The target is a putative Fe-Mo cluster-binding NifX family protein from Acetobacteroides.

Target sequence: MVLGMATSQNSVSAPIDMHFGRCSWFCVYDTGTGEVGFVKNTFTSSNDSAGVQVVEMLEKLGVTVVVAGRFGNRVVDMLKGKGIQLIVVSKEKSVEDIINRTKQSKEL

Starting binder sequence: QIIPDYKKFLMRLRVYDKIADRYETLDVYFDKKDHSYDVYVDGDLVHWAKTKSGLLFFLFLFDEVEIIQ

Folding the sequences together gives this model.
């Protein structure tokens, strides 16, 4: 499972961003390998297609689950069509909180 | 309700999120059209998964989970 987590900074301590398509960074976390990487969102200035372009980028990176504070309806439909799952989390959660929880679920 | 007919209600859960220090109520549906498990909070979609394993992964993000309906 490969998580694509929206964030405003390239740090695991950063909060999950409320905006999937316009956040500055994505944290890409492979739960199988434990690898953590950051990808800059180059589509932040796109008109109303930023979310679509982001989904296509994340799909090419092998992302199977996306995490953000909010998703637009068009993005939800596209994710379902591509078989990419979504998770909405509260802004109290950081990237690291999600990573730590996935590690705990594997040990249980 | 506004939930389409092709979405079948499965269960209602009460969950606790220790980080947010908040209880939430989740409504879980099976979408017969997409063959997915769709999860709502207050009418807003917060998760969907193709499999029960995907749904269980989402539920593991909470510290407590209780079926209430």
């Amino acid at each position: 499972m490969v998580l694509g987590m929206a964030t405003s900074q390239n740090s695991v301590s950063a909060p999950i961003d409320m905006h999937f398509g316009r956040c500055s960074w994505f944290c890409v976390y492979d739960t199988g390998t434990g690898e953590v990487g950051f990808v800059k969102n180059t589509f932040t200035s796109s008109n109303d297609s930023a979310g679509v372009q982001v989904v296509e980028m994340l799909e090419k990176l092998g992302v199977t689950v996306v995490v953000a504070g909010r998703f637009g309806n068009r993005v939800v439909d596209m994710l379902k069509g591509k078989g990419i799952q979504l998770i909405v989390v509260s802004k109290e959660k950081s990237v690291e909180d999600i990573i730590n929880r996935t590690k705990q679920s594997k040990e249980l | 309700q506004i939930i389409p007919d092709y979405k079948k209600f499965l269960m209602r859960l009460r969950v606790y999120d220790k980080i947010a220090d908040r209880y939430e109520t989740l409504d879980v549906y099976f979408d017969k059209k997409d063959h997915s498990y769709d999860v709502y909070v207050d009418g807003d979609l917060v998760h969907w998964a193709k499999t029960k394993s995907g749904l269980l992964f989402f539920l593991f993000l909470f510290d407590e989970v209780e079926i209430i309906q």

All structures and binding effects described here are computed, and none has been checked by experiment.

The first step combines K7L, A20E and F57Y, and is predicted to weaken binding greatly. No reliable bound arrangement emerges, so only the old contacts offer clues. Binder Ala20 touches target Glu92, where a glutamate could be repelled, while binder Phe57 rests on target Met1, Ile87 and Thr102, where a hydroxyl may fit poorly. The parent sequence, meaning the best design so far, stays.

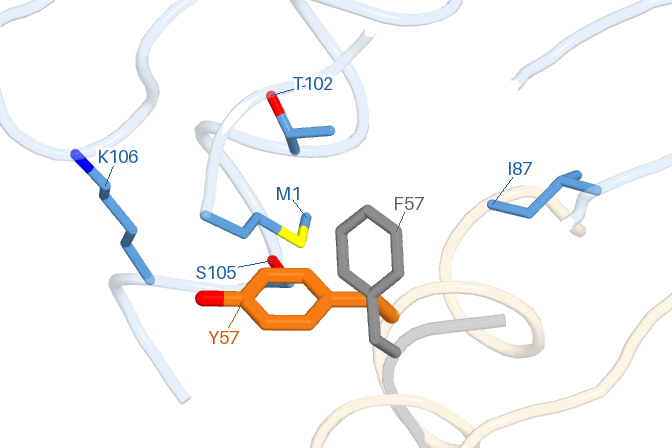
F57Y near target Met1, Ile87 and Thr102, with the old side chain gray, the new one orange and target residues blue. Only one of the repeated predictions is pictured each time, with dashes for its possible hydrogen bonds; the text counts only contacts that most of the models share.

D17T with L61R is predicted to weaken binding sharply, and both are dropped. The model cannot place this binder with confidence. Threonine cannot keep binder Asp17's salt bridge to target Lys93, and arginine puts a positive charge where binder Leu61 lies against target Ile87 and the positive Arg101.

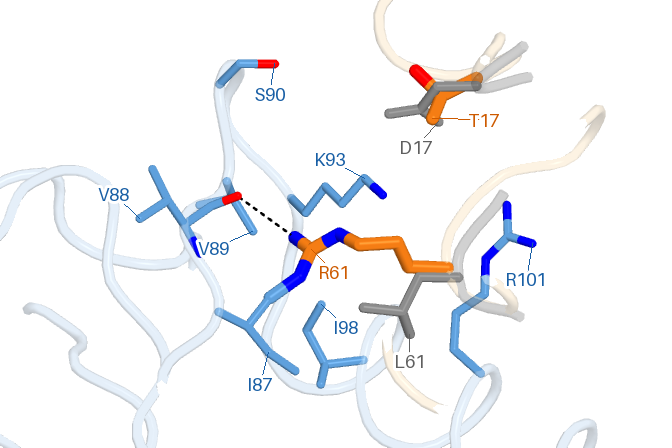
L61R and D17T near target Ile87, Lys93 and Arg101.

Next come V46W and F58W, which are predicted to weaken binding and are discarded. Binder Val46 pairs its backbone with target Val88, as neighboring β-strands do, and binder Phe58 touches target Ile87. Tryptophans may crowd these spots, though no dependable model shows it.

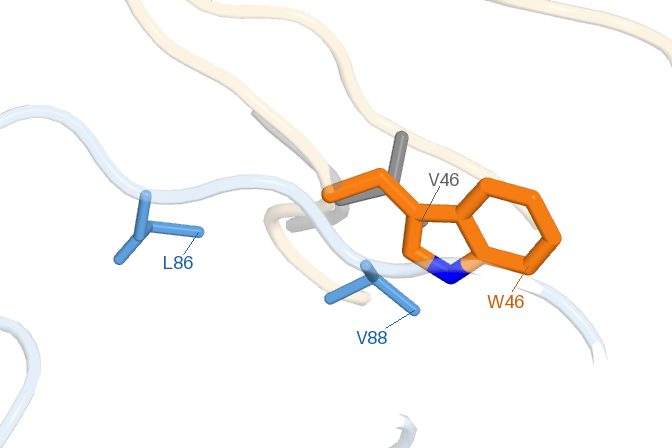
V46W near target Leu86 and Val88.

S36E and F62Y are predicted to weaken binding, so neither is kept. Binder Ser36 hydrogen-bonds to target Lys80, and binder Phe62 only grazes target Arg101. Glutamate might seem a natural partner for lysine, but the placement is uncertain and the loss unexplained.

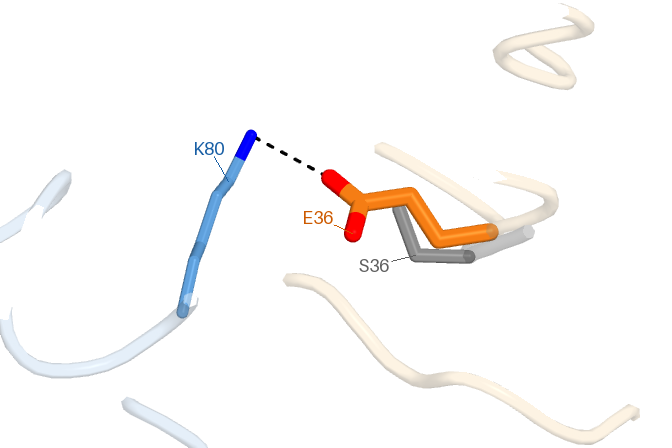
S36E beside target Lys80.

Pairing V46L with F57L is predicted to weaken binding, and the parent sequence stands. Both positions stay hydrophobic, yet no convincing complex forms. Shape may matter: leucine lacks valine's strand-favoring branch next to the backbone, and the flat ring that binder Phe57 lays on the target.

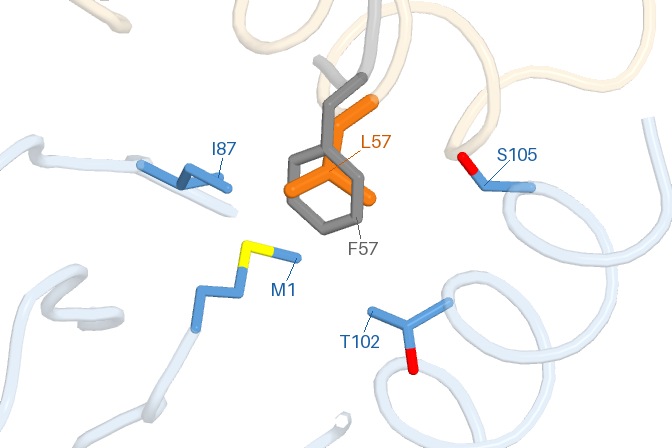
F57L near target Met1, Ile87 and Thr102.

With D17H and I19T, binding is predicted to weaken severely, and both are set aside. The binder's position becomes unclear. Histidine removes the negative charge facing target Lys93, while threonine offers less nonpolar surface than binder Ile19, which nestles against target Glu92, Lys93 and Asp97.

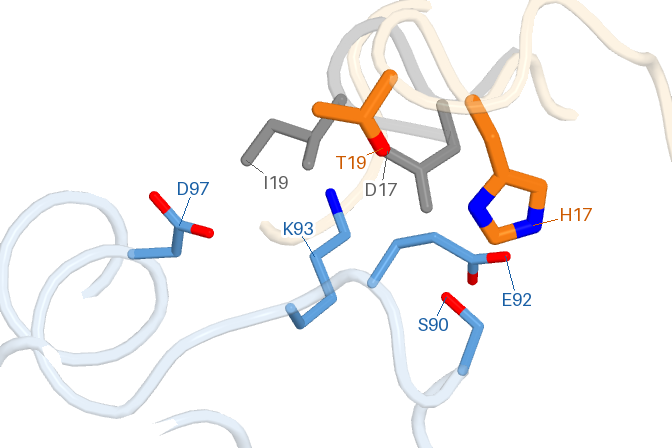
I19T and D17H near target Glu92, Lys93 and Asp97.

K7F plus D17S is predicted to weaken binding greatly, again without a trustworthy complex, and is dropped. Removing binder Lys7 should relieve repulsion from target Lys80, but serine gives up the salt bridge to target Lys93. Every Asp17 replacement has accompanied a large loss, suggesting that its charge matters, although none is tested alone.

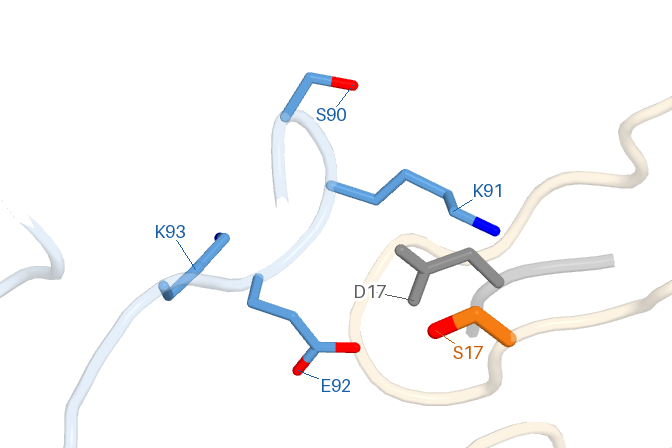
D17S near target Glu92 and Lys93.

G54N and F60R together are predicted to strengthen binding. Binder Gly54 hardly reaches target Gln85, whereas asparagine rests against it and forms a hydrogen bond. Binder Arg60 gives up the ring's packing on target Ser105 and only brushes that residue and Arg101. The new hydrogen bond is a plausible contributor, and both changes enter the parent sequence.

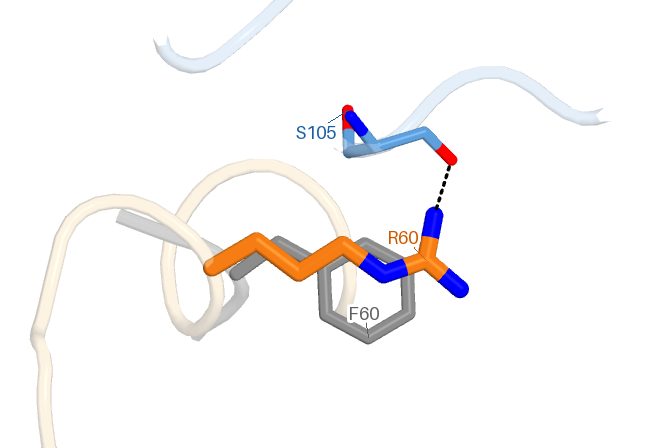
F60R beside target Ser105.

The trio L45E, V46E and D63E is predicted to weaken binding heavily and is not retained. No clear docking results. The first two changes put charges near the target's nonpolar Val76 and Val88, probably a costly mismatch, while the third lengthens the binder's salt-bridge partner for target Arg101.

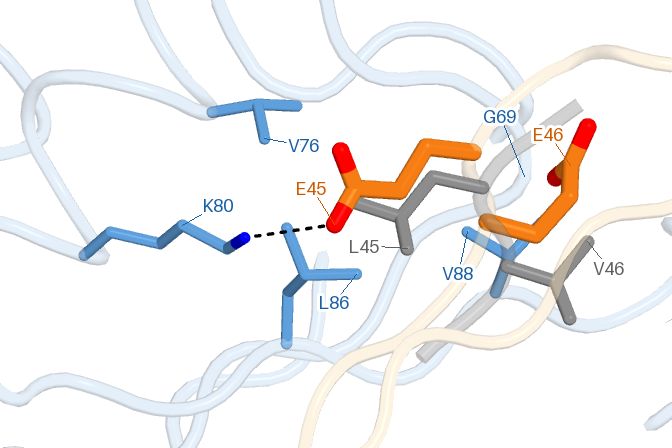
V46E and L45E near target Val76, Leu86 and Val88.

N54F with L61E is predicted to leave binding about the same. The binder shifts: its Phe54 lies on target Gln85 and Ile87 without the old hydrogen bond, and its Glu61 leaves target Ile87 and Arg101 to hydrogen-bond with Ser90. Binder Asp17 loses its bridge to target Lys93, so new contacts can apparently offset that loss. The parent sequence stays.

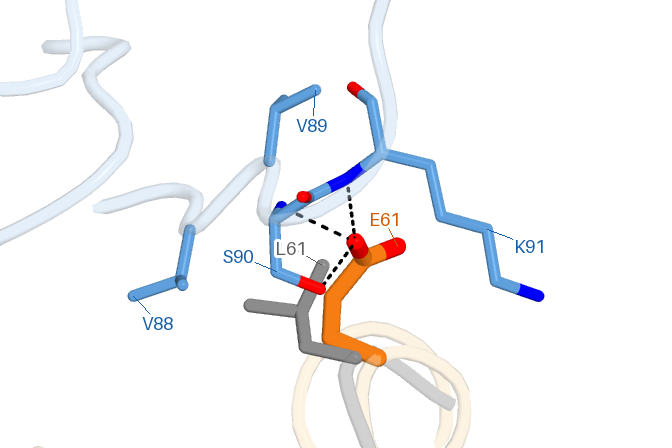
L61E near target Val88, Val89 and Ser90, with the old binder laid onto the new pose.

Combining L45Y, V46L and F57Y is predicted to weaken binding markedly, and all are discarded. With no credible complex, the cause is open. Larger side chains may crowd the binder strand beside target Val88, or the hydroxyl may disturb binder Phe57's seat on target Met1 and Thr102.

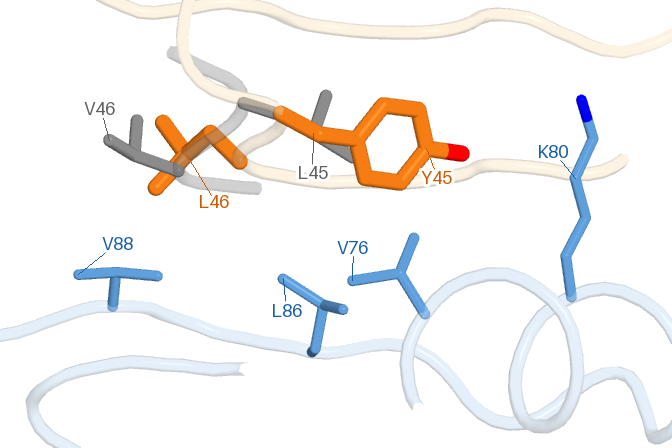
V46L and L45Y near target Val76, Leu86 and Val88.

H47A, W48V and R60N are predicted to strengthen binding greatly. Binder His47 loses its hydrogen bond to the backbone of target Leu86. Binder Trp48 had spread over target Lys80 and Gly83 through Leu86; valine touches just Lys80 and Leu86, but pairs backbone to backbone with Leu86. Binder Asn60 makes only glancing contact, as arginine did. Smaller side chains may let the strands close together, and all three changes are carried forward.

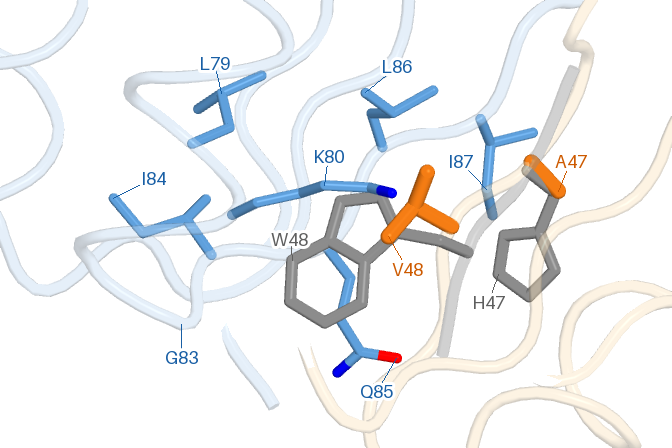
W48V and H47A near target Lys80, Gln85 and Leu86.

For A20W, N54R and L61F, the prediction is weaker binding, so the parent sequence remains. Binder Trp20 still touches only target Glu92, Arg54 reaches target Met1 and Thr64, and Phe61 adds target Ile98. Meanwhile binder Ile19 loses its hold on target Glu92 and Lys93, which may outweigh the additions.

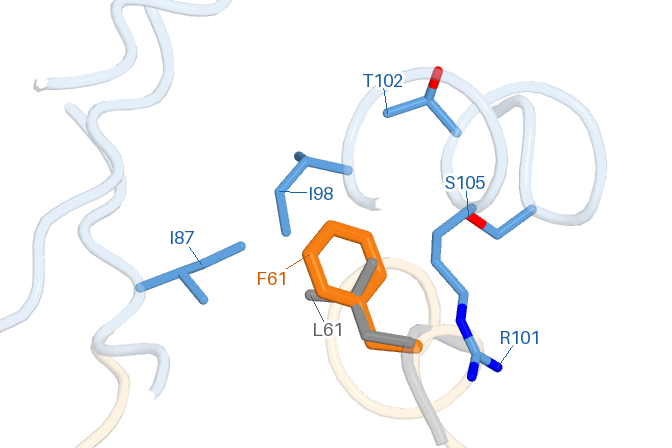
L61F near target Ile87, Ile98 and Arg101.

V46I and D63E are predicted to weaken binding and are dropped. Binder Ile46 keeps the pairing with target Val88, and binder Glu63 keeps the bridge to target Arg101. Binder Leu45 slips off target Val76, but the contacts do not clearly explain the result.

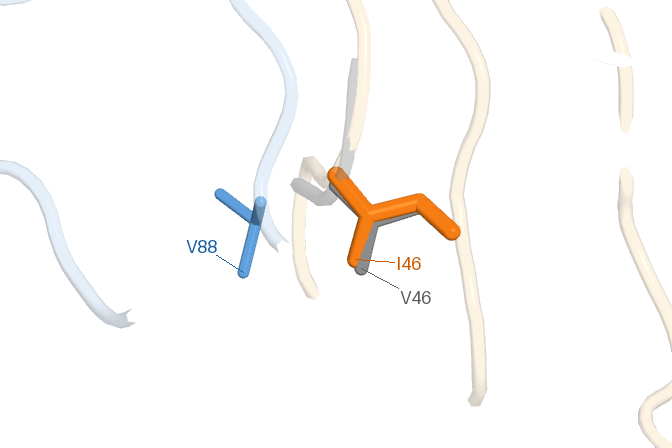
V46I beside target Val88.

Adding A49L and F58Y is predicted to strengthen binding. Binder Ala49 scarcely meets target Gln85, while leucine reaches the hydrophobic target Ile87, which Tyr58 touches as phenylalanine did. Binder Lys50 gains a backbone hydrogen bond to target Gln85, though binder Leu61 leaves Ile87. A closer fit along the target strand may explain the gain, and both changes join the parent sequence.

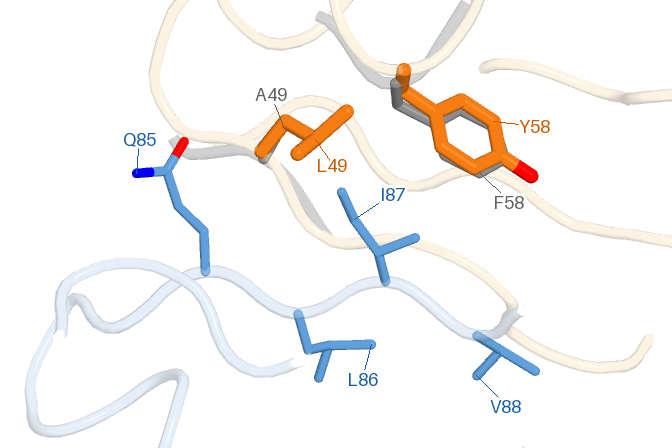
F58Y and A49L near target Gln85 and Ile87.

D31E with V46I is predicted to weaken binding sharply, and neither is adopted. Binder Glu31 loses aspartate's salt bridge to target Lys80, and binder Ile46 keeps its backbone bond to target Val88 but loses the packing. Binder Ile19 also leaves target Lys93 and Asp97. One extra carbon at each site seems enough to upset the fit.

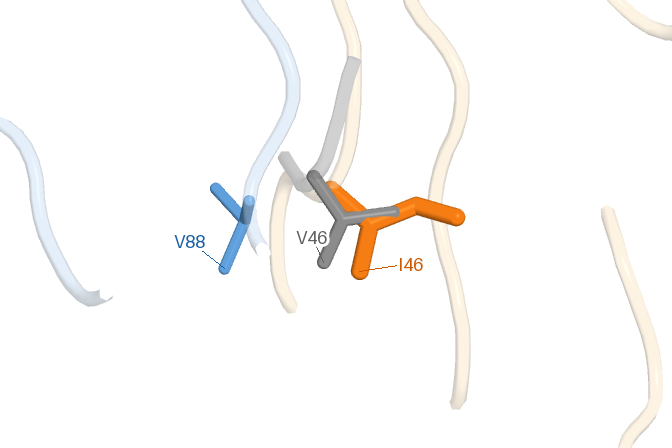
V46I next to target Val88.

Together, N54Q, F62L and D63Q are predicted to weaken binding greatly and are rejected. The complex cannot be modeled reliably. Neutral glutamine cannot replace binder Asp63's salt bridge to target Arg101, and the other changes may disturb hydrogen bonds to target Gln85 and Arg101.

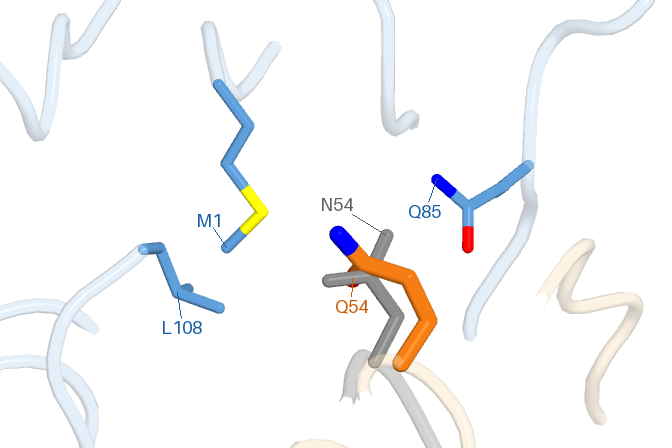
N54Q near target Met1, Gln85 and Leu108.

L49M and N60W are predicted to weaken binding, leaving the parent sequence in place. Binder Met49 adds target Gln85 to its contact with Ile87, and binder Trp60 keeps the backbone bond to target Arg101 while covering Gln104, Ser105 and Leu108. These broader contacts do not account for the loss.

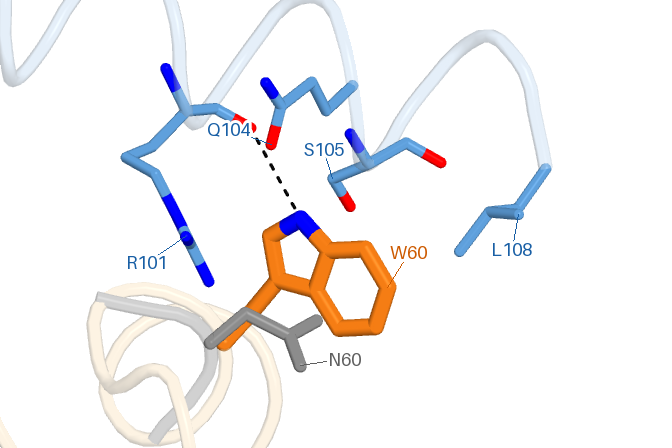
N60W near target Arg101, Gln104, Ser105 and Leu108.

With Y29L and V48S, predicted binding is essentially unchanged, and neither is kept. Binder position 29 has no stable target contact either way. Binder Ser48 preserves the pairing with target Leu86 and adds a hydrogen bond to target Lys80, suggesting that backbone pairing matters more here than a hydrophobic side chain.

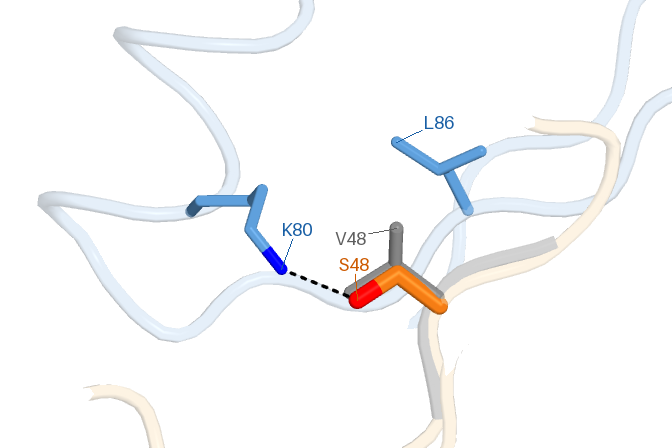
V48S near target Lys80 and Leu86.

The best design carries H47A, W48V, A49L, G54N, F58Y and F60N. It has a confidently modeled interface and is predicted to bind much more strongly than the starting binder.

Final binder sequence: QIIPDYKKFLMRLRVYDKIADRYETLDVYFDKKDHSYDVYVDGDLVAVLKTKSNLLFYLNLFDEVEIIQ

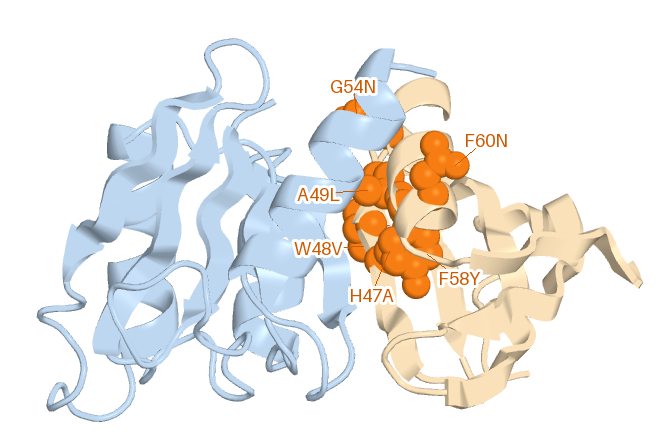
The final complex, with the target pale blue, the binder pale orange and side chains that differ from the start as orange spheres.

The predictions favor a binder that pairs a strand with target Gln85 through Val88, using valine at binder position 46 and compact side chains at 47 and 48. Binder Leu49, Phe57 and Tyr58 cover target Ile87, Leu61 lies on target Ile98 and Arg101, and Asn54 hydrogen-bonds to target Gln85.

Around this center, they favor complementary charges: binder Asp31, Asp34 and Asp38 for target Lys80, Asp17 for target Lys93, Asp63 for target Arg101, and Arg22 for target Glu92, with binder Ile19 packed nearby. They disfavor larger or charged residues at binder position 46, replacing Phe57, and lengthening or neutralizing the aspartates tested, while extra bulk at position 60 shows no benefit. Because the changes come in groups, these preferences remain inferences.